# Reading the interface of a minibinder against an HNH endonuclease

The target is an HNH endonuclease from Bacteroidota, possibly just one domain of the full protein. The site combines an aromatic and aliphatic patch near its N terminus with a histidine-rich surface, bordered by charged side chains.

Target sequence: MNTKVYYGEKLFDPRWIAKRKHILNRDQFKCVHCKRSEVKLHVHHRQYHIIKRLNVHADPWDYADNLLITLCESCHSKGHRLYEVPIKYI

The starting binder has 88 residues and three helices: QNSNFFSLSEKKLEILKKLAQKVTEMAFSLIETSSLSSDELVDIVLSRVKEIVDEDGFDIADFFTRDDIRMMVESAKEEVRRRRAAKQ

A model of the two together, with the target as the first chain:
Amino acid sequence: MNTKVYYGEKLFDPRWIAKRKHILNRDQFKCVHCKRSEVKLHVHHRQYHIIKRLNVHADPWDYADNLLITLCESCHSKGHRLYEVPIKYI
Amino acid sequence: QNSNFFSLSEKKLEILKKLAQKVTEMAFSLIETSSLSSDELVDIVLSRVKEIVDEDGFDIADFFTRDDIRMMVESAKEEVRRRRAAKQ
């Protein structure tokens, strides 16, 4: 029986939707960098975790609030050109 | 403007989950049939996701950041490795 749920489907899990809404509320529905709210906003992971025991990625909702940030597409793209999002083993 | 994600109906969420499954399967196929690097795979998958527009003009790429695609690709690579090891 194959019941594995892959990472992409988890982006639409109610737990991630609730976490994303929580972070957007914390950030006042504005890009933290440019403060605009009339643009598309995304909640981004500042780092990703791999759980050492299982060698799997942590679920997207299973991160401390300070590891998530609301950015507009433009500000996120600029940051991405400068840095890769780090992956940490936990 | 950004209420689209908060106001998604259960029906639209199911469509997006099915799309995520298709993107994952695309990643499996590319991994199994090529020796592309992770960055090359991410570029290809992201490009194809950007071509997908649903019937309502809803831009599906708005729900998948480049980092999301990267994590989907990395997870798919690990699964392909596990399946190959299980067959050997």
């Amino acid at each position: 029986m194959n019941t594995k749920v892959y990472y992409g489907e988890k982006l639409f899990d109610p737990r991630w939707i609730a976490k994303r809404k929580h972070i957007l509320n914390r950030d006042q529905f504005k890009c933290v960098h440019c403060k605009r709210s009339e643009v598309k906003l995304h909640v981004h992971h500042r780092q990703y975790h791999i759980i050492k025991r299982l060698n799997v990625h942590a679920d997207p909702w299973d991160y401390a609030d300070n590891l998530l940030i609301t950015l507009c597409e433009s500000c996120h793209s600029k940051g991405h050109r400068l840095y890769e999002v780090p992956i940490k083993y936990i | 403007q950004n209420s689209n994600f908060f106001s998604l109906s259960e029906k639209k969420l199911e469509i997006l989950k099915k799309l995520a499954q298709k993107v994952t399967e695309m990643a499996f196929s590319l991994i199994e049939t090529s020796s592309l690097s992770s960055d090359e795979l991410v570029d290809i998958v992201l490009s194809r996701v950007k071509e997908i527009v649903d019937e309502d003009g809803f831009d599906i790429a708005d729900f998948f950041t480049r980092d999301d695609i990267r994590m989907m690709v990395e997870s798919a690579k690990e699964e392909v490795r596990r399946r190959r090891a299980a067959k050997q």

All structures here are computed, and each outcome reflects a prediction about the interface rather than a measured affinity.

At the start, binder helix 1 lies against target Tyr6, Glu9 and Phe12. The loop before helix 3 meets target Leu11, Phe12, Lys40, His42 and His44, while helix 3 runs from target His76 and His80 toward Tyr6. Each variant is compared with the parent sequence, meaning the best design up to that point.

## Helix 3 and the aromatic patch

F5D/D67W is strongly disfavored by the calculation. In the parent sequence, binder Phe5 rests against target Arg20, and binder Asp67 touches target Tyr48 while hydrogen bonding to His76 and His80. The variant cannot be placed reliably, so its contacts are unknown. Tryptophan may be too bulky beside the histidines, but losing Phe5 could also matter.

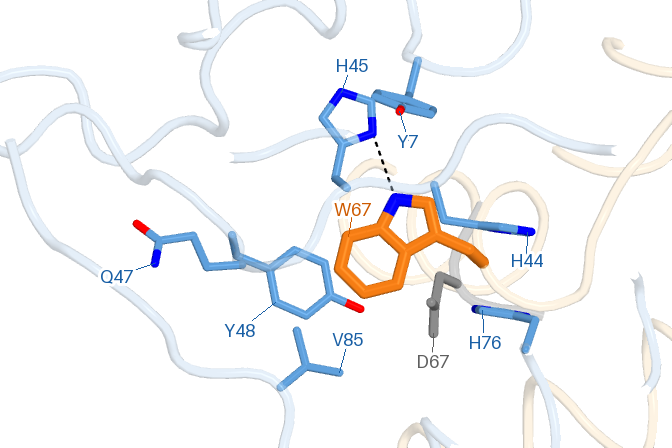
D67W near target Tyr48, His44 and His76, with the old side chain in gray, the new one in orange and target residues in blue. In every panel, a dashed line is a polar contact in that particular model; the description keeps to bonds found in a majority of the models.

With F28W/F64I, predicted affinity decreases. Binder position 28 still meets target Tyr6, and position 64 still meets target Leu11 and Phe12. Nearby, however, binder Leu13 and Phe63 lose target Phe12, and binder Gln21 loses its hydrogen bond to target Glu9. Replacing a flat ring with branched isoleucine may unsettle the surrounding packing.

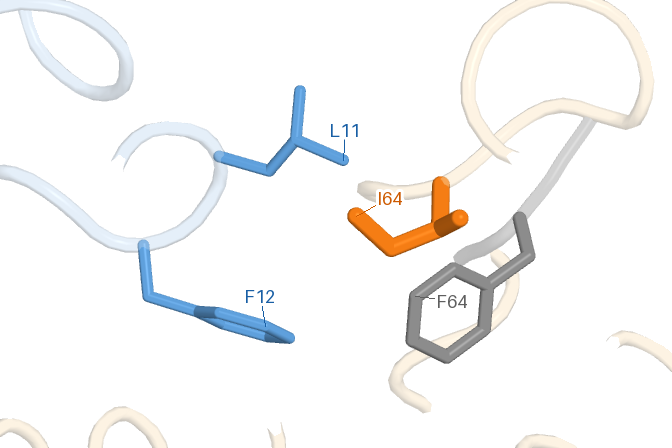
F64I beside target Leu11 and Phe12.

F28W/S75Q leaves predicted affinity about the same. Binder Trp28 keeps the contact with target Tyr6. Where binder Ser75 only grazes target Tyr7 and His57, glutamine reaches Tyr6 and hydrogen bonds to the Tyr7 backbone. Losses may offset this, since binder Ala20 leaves target Phe12 and binder Glu79 leaves target Tyr6. The starting design remains the parent sequence.

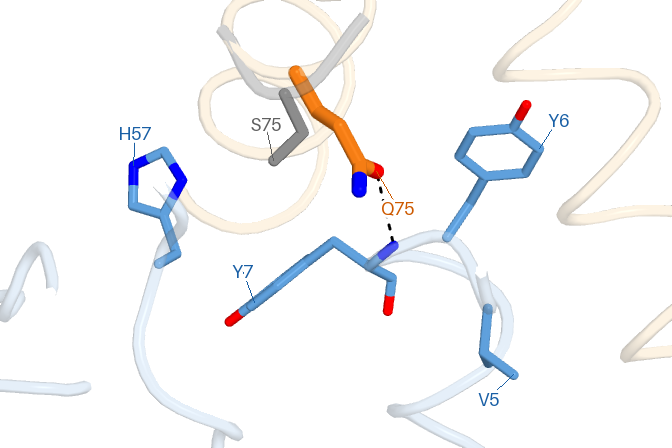
S75Q with target Val5, Tyr6, Tyr7 and His57.

## Helix 1 and the binder's loops

The calculation favors Q21R/E25R, and both changes are carried forward. Binder Gln21 hydrogen bonds to target Glu9, whereas Arg21 lies against the same residue and forms a salt bridge. Binder position 25 has no persistent contact before or after. The new charge pair is the likeliest explanation, although the two changes are not tested separately.

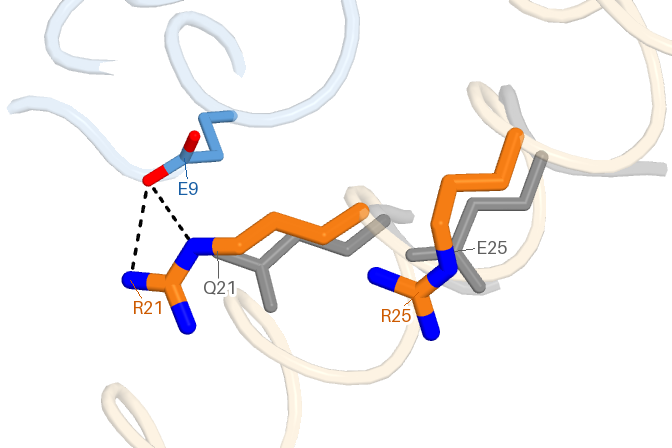
Q21R and E25R shown with target Glu9.

Predicted affinity decreases for K17S/F63W. Binder Lys17 lies along target Glu9 and Phe12, while the short serine scarcely reaches Phe12. At binder position 63, tryptophan trades target Phe12 for Ile17 and a hydrogen bond to the Leu11 backbone. Both changes reduce contact with Phe12, which suggests that the new bond does not repay the lost packing.

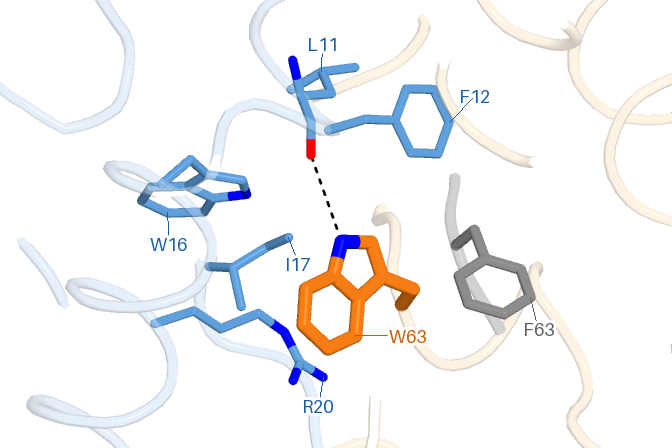
F63W among target Leu11, Phe12, Trp16, Ile17 and Arg20.

N2Q/R66D is essentially neutral in the calculation and is not kept. Neither binder Asn2 nor Arg66 holds a steady contact in the current parent sequence. Gln2 brushes the surface around target Leu24 and Phe29, and Asp66 brushes target His80. A hydrogen bond appears between binder Ser75 and target His57, without evident benefit.

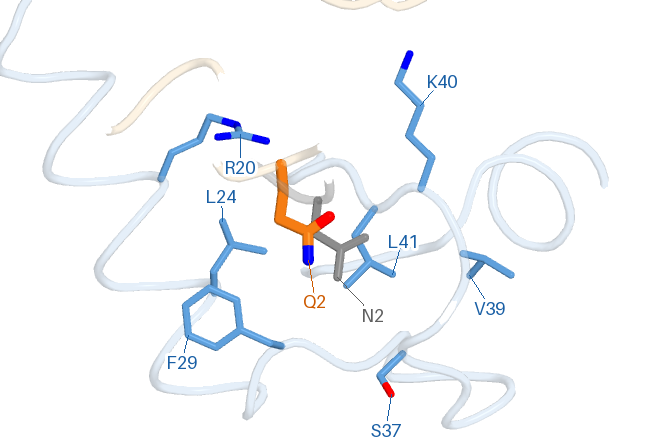
N2Q near target Arg20, Leu24, Phe29, Val39 and Leu41.

F28Y/F63V is disfavored by the calculation. Binder Tyr28 preserves contact with target Tyr6, though binder Glu79 loses it. Binder Val63 gives up the phenylalanine's contact with target Phe12 and only skims Arg20. Both a larger and a smaller replacement at 63 thus lose Phe12, hinting that phenylalanine fits particularly well, though each comes with a second change.

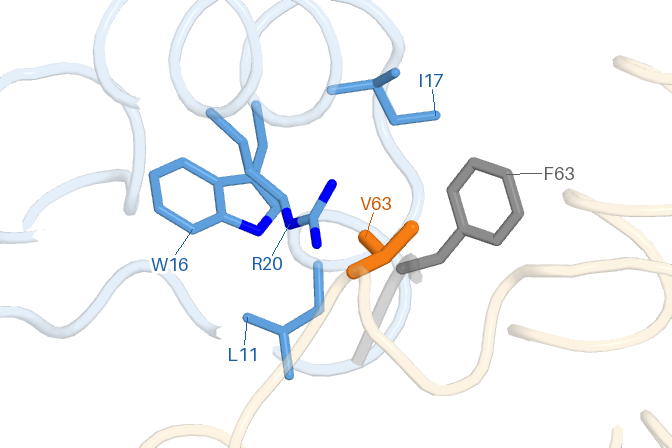
F63V near target Leu11, Trp16, Ile17 and Arg20, with the old binder laid onto the new pose.

For S3L/R66D, predicted affinity hardly moves, and the parent sequence stays. Neither binder position engages the target consistently, before or after, although binder Asn2 gains a hydrogen bond to the backbone of target Leu41. Even a charge reversal seems tolerable when the side chain has no partner.

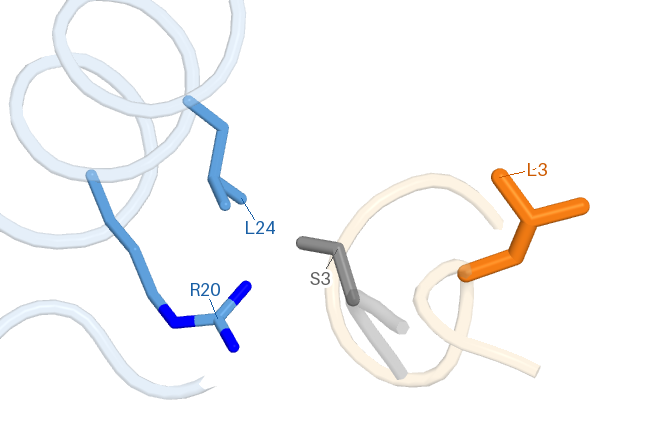
S3L with target Arg20 and Leu24.

## The tyrosine face and the ends of the binder

The calculation disfavors N2M/S75L. Binder Met2 finds target Phe29, where asparagine has no lasting contact, and binder Leu75 settles against target Tyr7 and His57, which serine only grazes. Binder Glu79 meanwhile loses target Tyr6. The added contacts do not explain the result, though leucine may cover polar groups that it cannot hydrogen bond to.

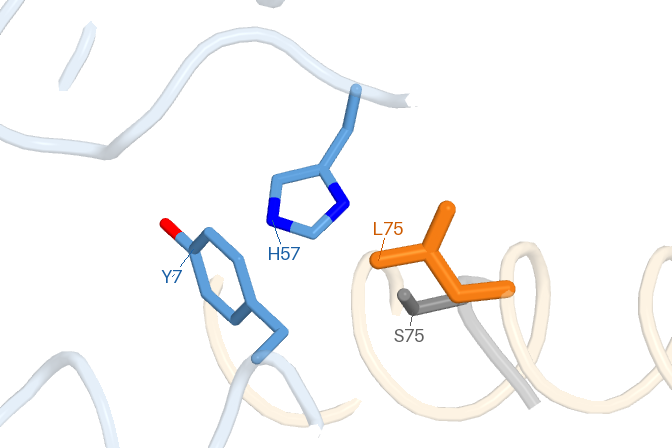
S75L beside target Tyr7 and His57.

With R21N/S75L, predicted affinity decreases sharply. No dependable model of the complex emerges, but a short, neutral asparagine cannot reproduce the salt bridge from binder Arg21 to target Glu9. Since Leu75 also appears in the previous, milder setback, losing that bridge plausibly adds to the damage.

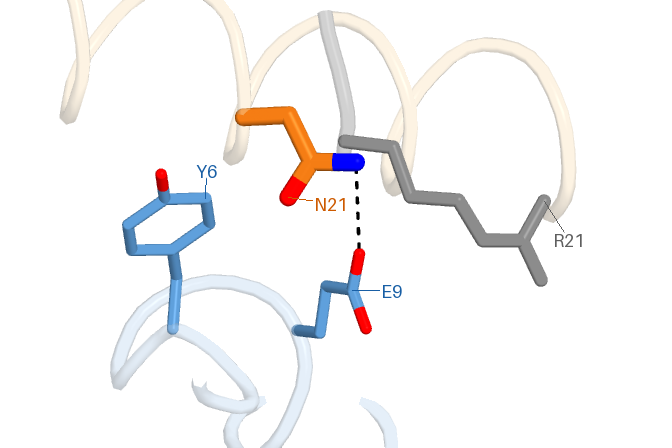
R21N with target Tyr6 and Glu9.

F5Y/R83I makes little difference to predicted affinity and is not adopted. Binder Phe5 touches target Ile17 in the parent sequence, and binder Arg83 hydrogen bonds to target Tyr6. Neither replacement maintains a contact, so these interactions near the binder's ends appear dispensable.

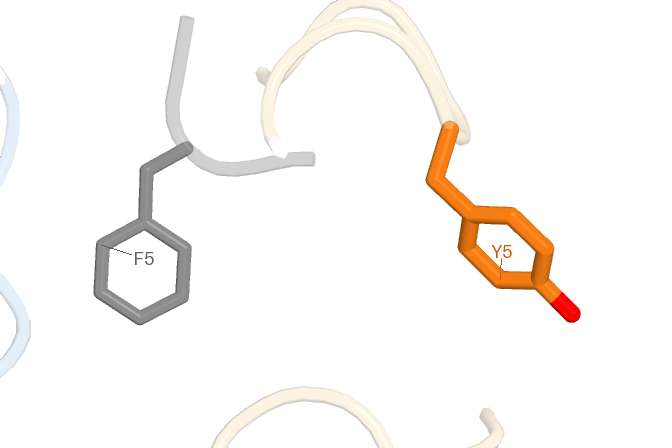
F5Y with the old binder laid onto the new pose and no target residue close enough to draw.

## Along helix 3

Predicted affinity increases with D67G/S75E, which becomes the parent sequence. Binder Gly67 surrenders the aspartate's hydrogen bonds to target His76 and His80 and just brushes Tyr48. Binder Glu75 lies against target Tyr6, Tyr7 and His57 and hydrogen bonds to the Tyr7 backbone. Elsewhere, binder Asp68 gains packing and a hydrogen bond with target Tyr7, and binder Ile60 reaches target Phe12, while binder Ala20 loses target Gly8.

Glutamate offers methylene groups for packing and a tip that can accept a backbone hydrogen bond. Yet Gln75 also bonds to that backbone in a variant with no net gain. The difference could lie in the charge, in glycine letting helix 3 settle differently, or in the F28W change that accompanies glutamine.

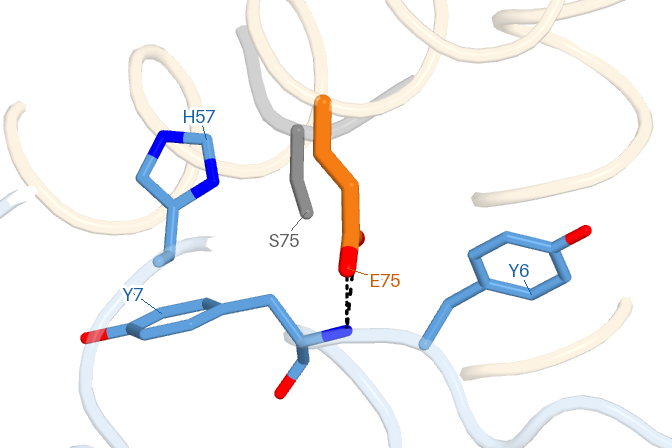
S75E with target Tyr6, Tyr7 and His57.

L16H/R70D is disfavored by the calculation. Binder Arg70 forms a salt bridge with target Glu84, hydrogen bonds to the Val85 backbone and touches Ile87. Aspartate loses all of this and brings a negative charge toward an acidic neighbor. Binder His16 still meets target Phe12, but is a more polar partner than leucine. Either change could be responsible.

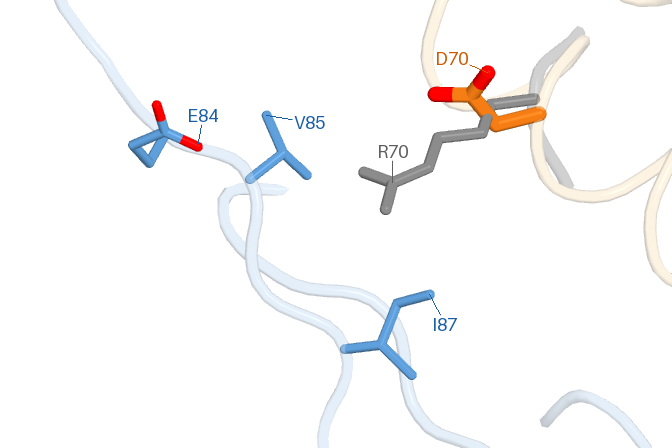
R70D near target Glu84, Val85 and Ile87.

## The connecting loop and the helix it leads into

I60V/D62S is favored by the calculation, and both changes enter the parent sequence. Binder Val60 loses the isoleucine's contact with target Phe12. Binder Ser62 exchanges the aspartate's salt bridge to target Lys40 for a hydrogen bond to Arg20 and contact with His42.

The surroundings shift too. Binder Phe63 gains target Trp16, binder Asp59 meets target Lys40, and binder Leu13 moves from target Phe12 to Ile17, while binder Glu78 loses its hydrogen bond to target Asn55. Smaller side chains may let the loop seat better, outweighing the lost charge pair.

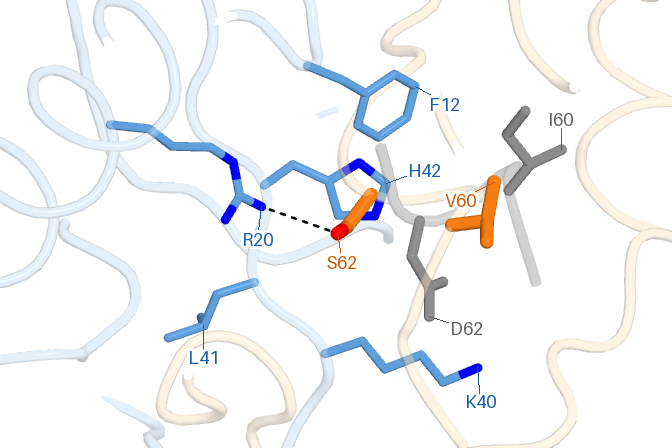
D62S and I60V with target Phe12, Arg20, Lys40 and His42.

For T65D/R66D, predicted affinity decreases. In this parent sequence, binder Thr65 touches target His44, and binder Arg66 now lies against target His80 and hydrogen bonds to it. Asp65 bonds to target His44 and His76, and Asp66 to His76 and His80, so the contacts alone do not explain the decline. Stripping water from adjacent carboxylates, which also repel each other, may cost more than those bonds return. R66D is tolerated in earlier variants, but there the arginine has no partner to lose.

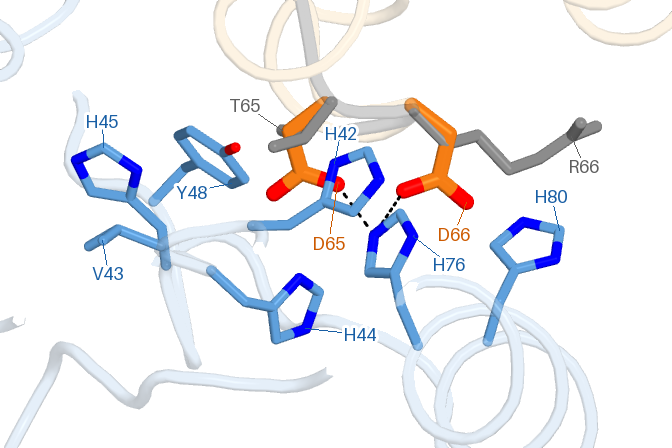
T65D and R66D among target His42, His44, Tyr48, His76 and His80.

The calculation strongly disfavors T65Q/E75M. The parent sequence has binder Thr65 against target His44 and binder Glu75 against target Tyr6, Tyr7 and His57, but the variant's placement is too uncertain to compare. Methionine has length without the carboxylate that bonds to the Tyr7 backbone, and glutamine may crowd the loop. Their separate effects are unknown.

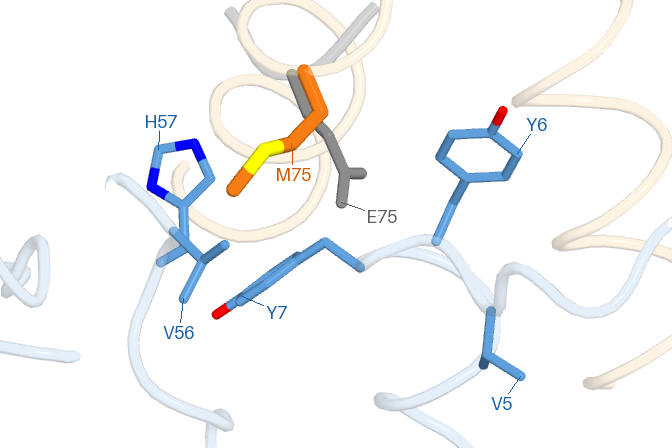
E75M near target Tyr6, Tyr7 and His57, with the variant laid onto the earlier design's pose.

A61S/E79R leaves predicted affinity roughly unchanged and is not retained. Binder position 61 stays at the margin, grazing target His42 as alanine and also Lys40 as serine. Binder Arg79 makes less contact with target Tyr6 than glutamate does. Binder Ala20 regains target Gly8, and binder Ser62 adds a backbone hydrogen bond to target Arg20 while losing His42. These small shifts appear to balance.

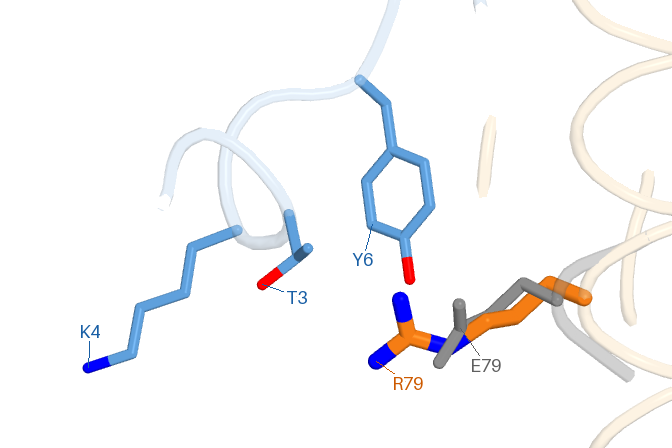
E79R beside target Thr3, Lys4 and Tyr6.

## The whole interface

The best design overall carries Q21R/E25R/I60V/D62S/D67G/E75 in place of the starting residues, the last arising from S75E. The calculation favors it strongly over the start, and its interface is modelled with confidence.

Final sequence: QNSNFFSLSEKKLEILKKLARKVTRMAFSLIETSSLSSDELVDIVLSRVKEIVDEDGFDVASFFTRGDIRMMVEEAKEEVRRRRAAKQ

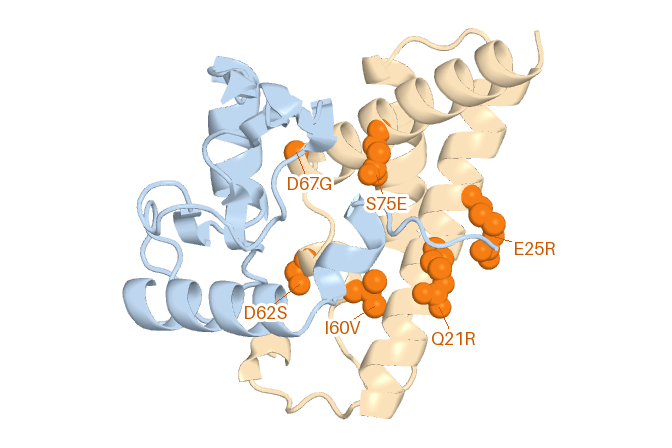
The final complex, with the target in pale blue, the binder in pale orange and side chains that differ from the start as orange spheres.

The predictions favor a binder that surrounds target Leu11 and Phe12 with close nonpolar packing. Binder Phe63 and Phe64 supply it from the loop, helped by Leu16, Lys17 and Ala20 on helix 1. Beside this patch, they favor arginine at binder position 21 to pair with target Glu9. Every aromatic residue tried at binder position 28 keeps contact with target Tyr6.

On helix 3, binder Asp68, Met71 and Met72 gather around target Tyr7, and the favored residue at 75 is glutamate, which both packs and accepts a backbone hydrogen bond. The favored designs also use smaller residues at binder positions 60, 62 and 67, while keeping Thr65 and Arg70. Because the changes come in pairs, these individual preferences remain inferences.

The predictions argue against uncovering target Phe12, placing hydrophobic residues at binder position 75, adding bulk at 67, or introducing aspartates at 65 and 66 together or at 70. Changes near the binder's ends show no clear benefit, and extra contacts are no guarantee of higher predicted affinity.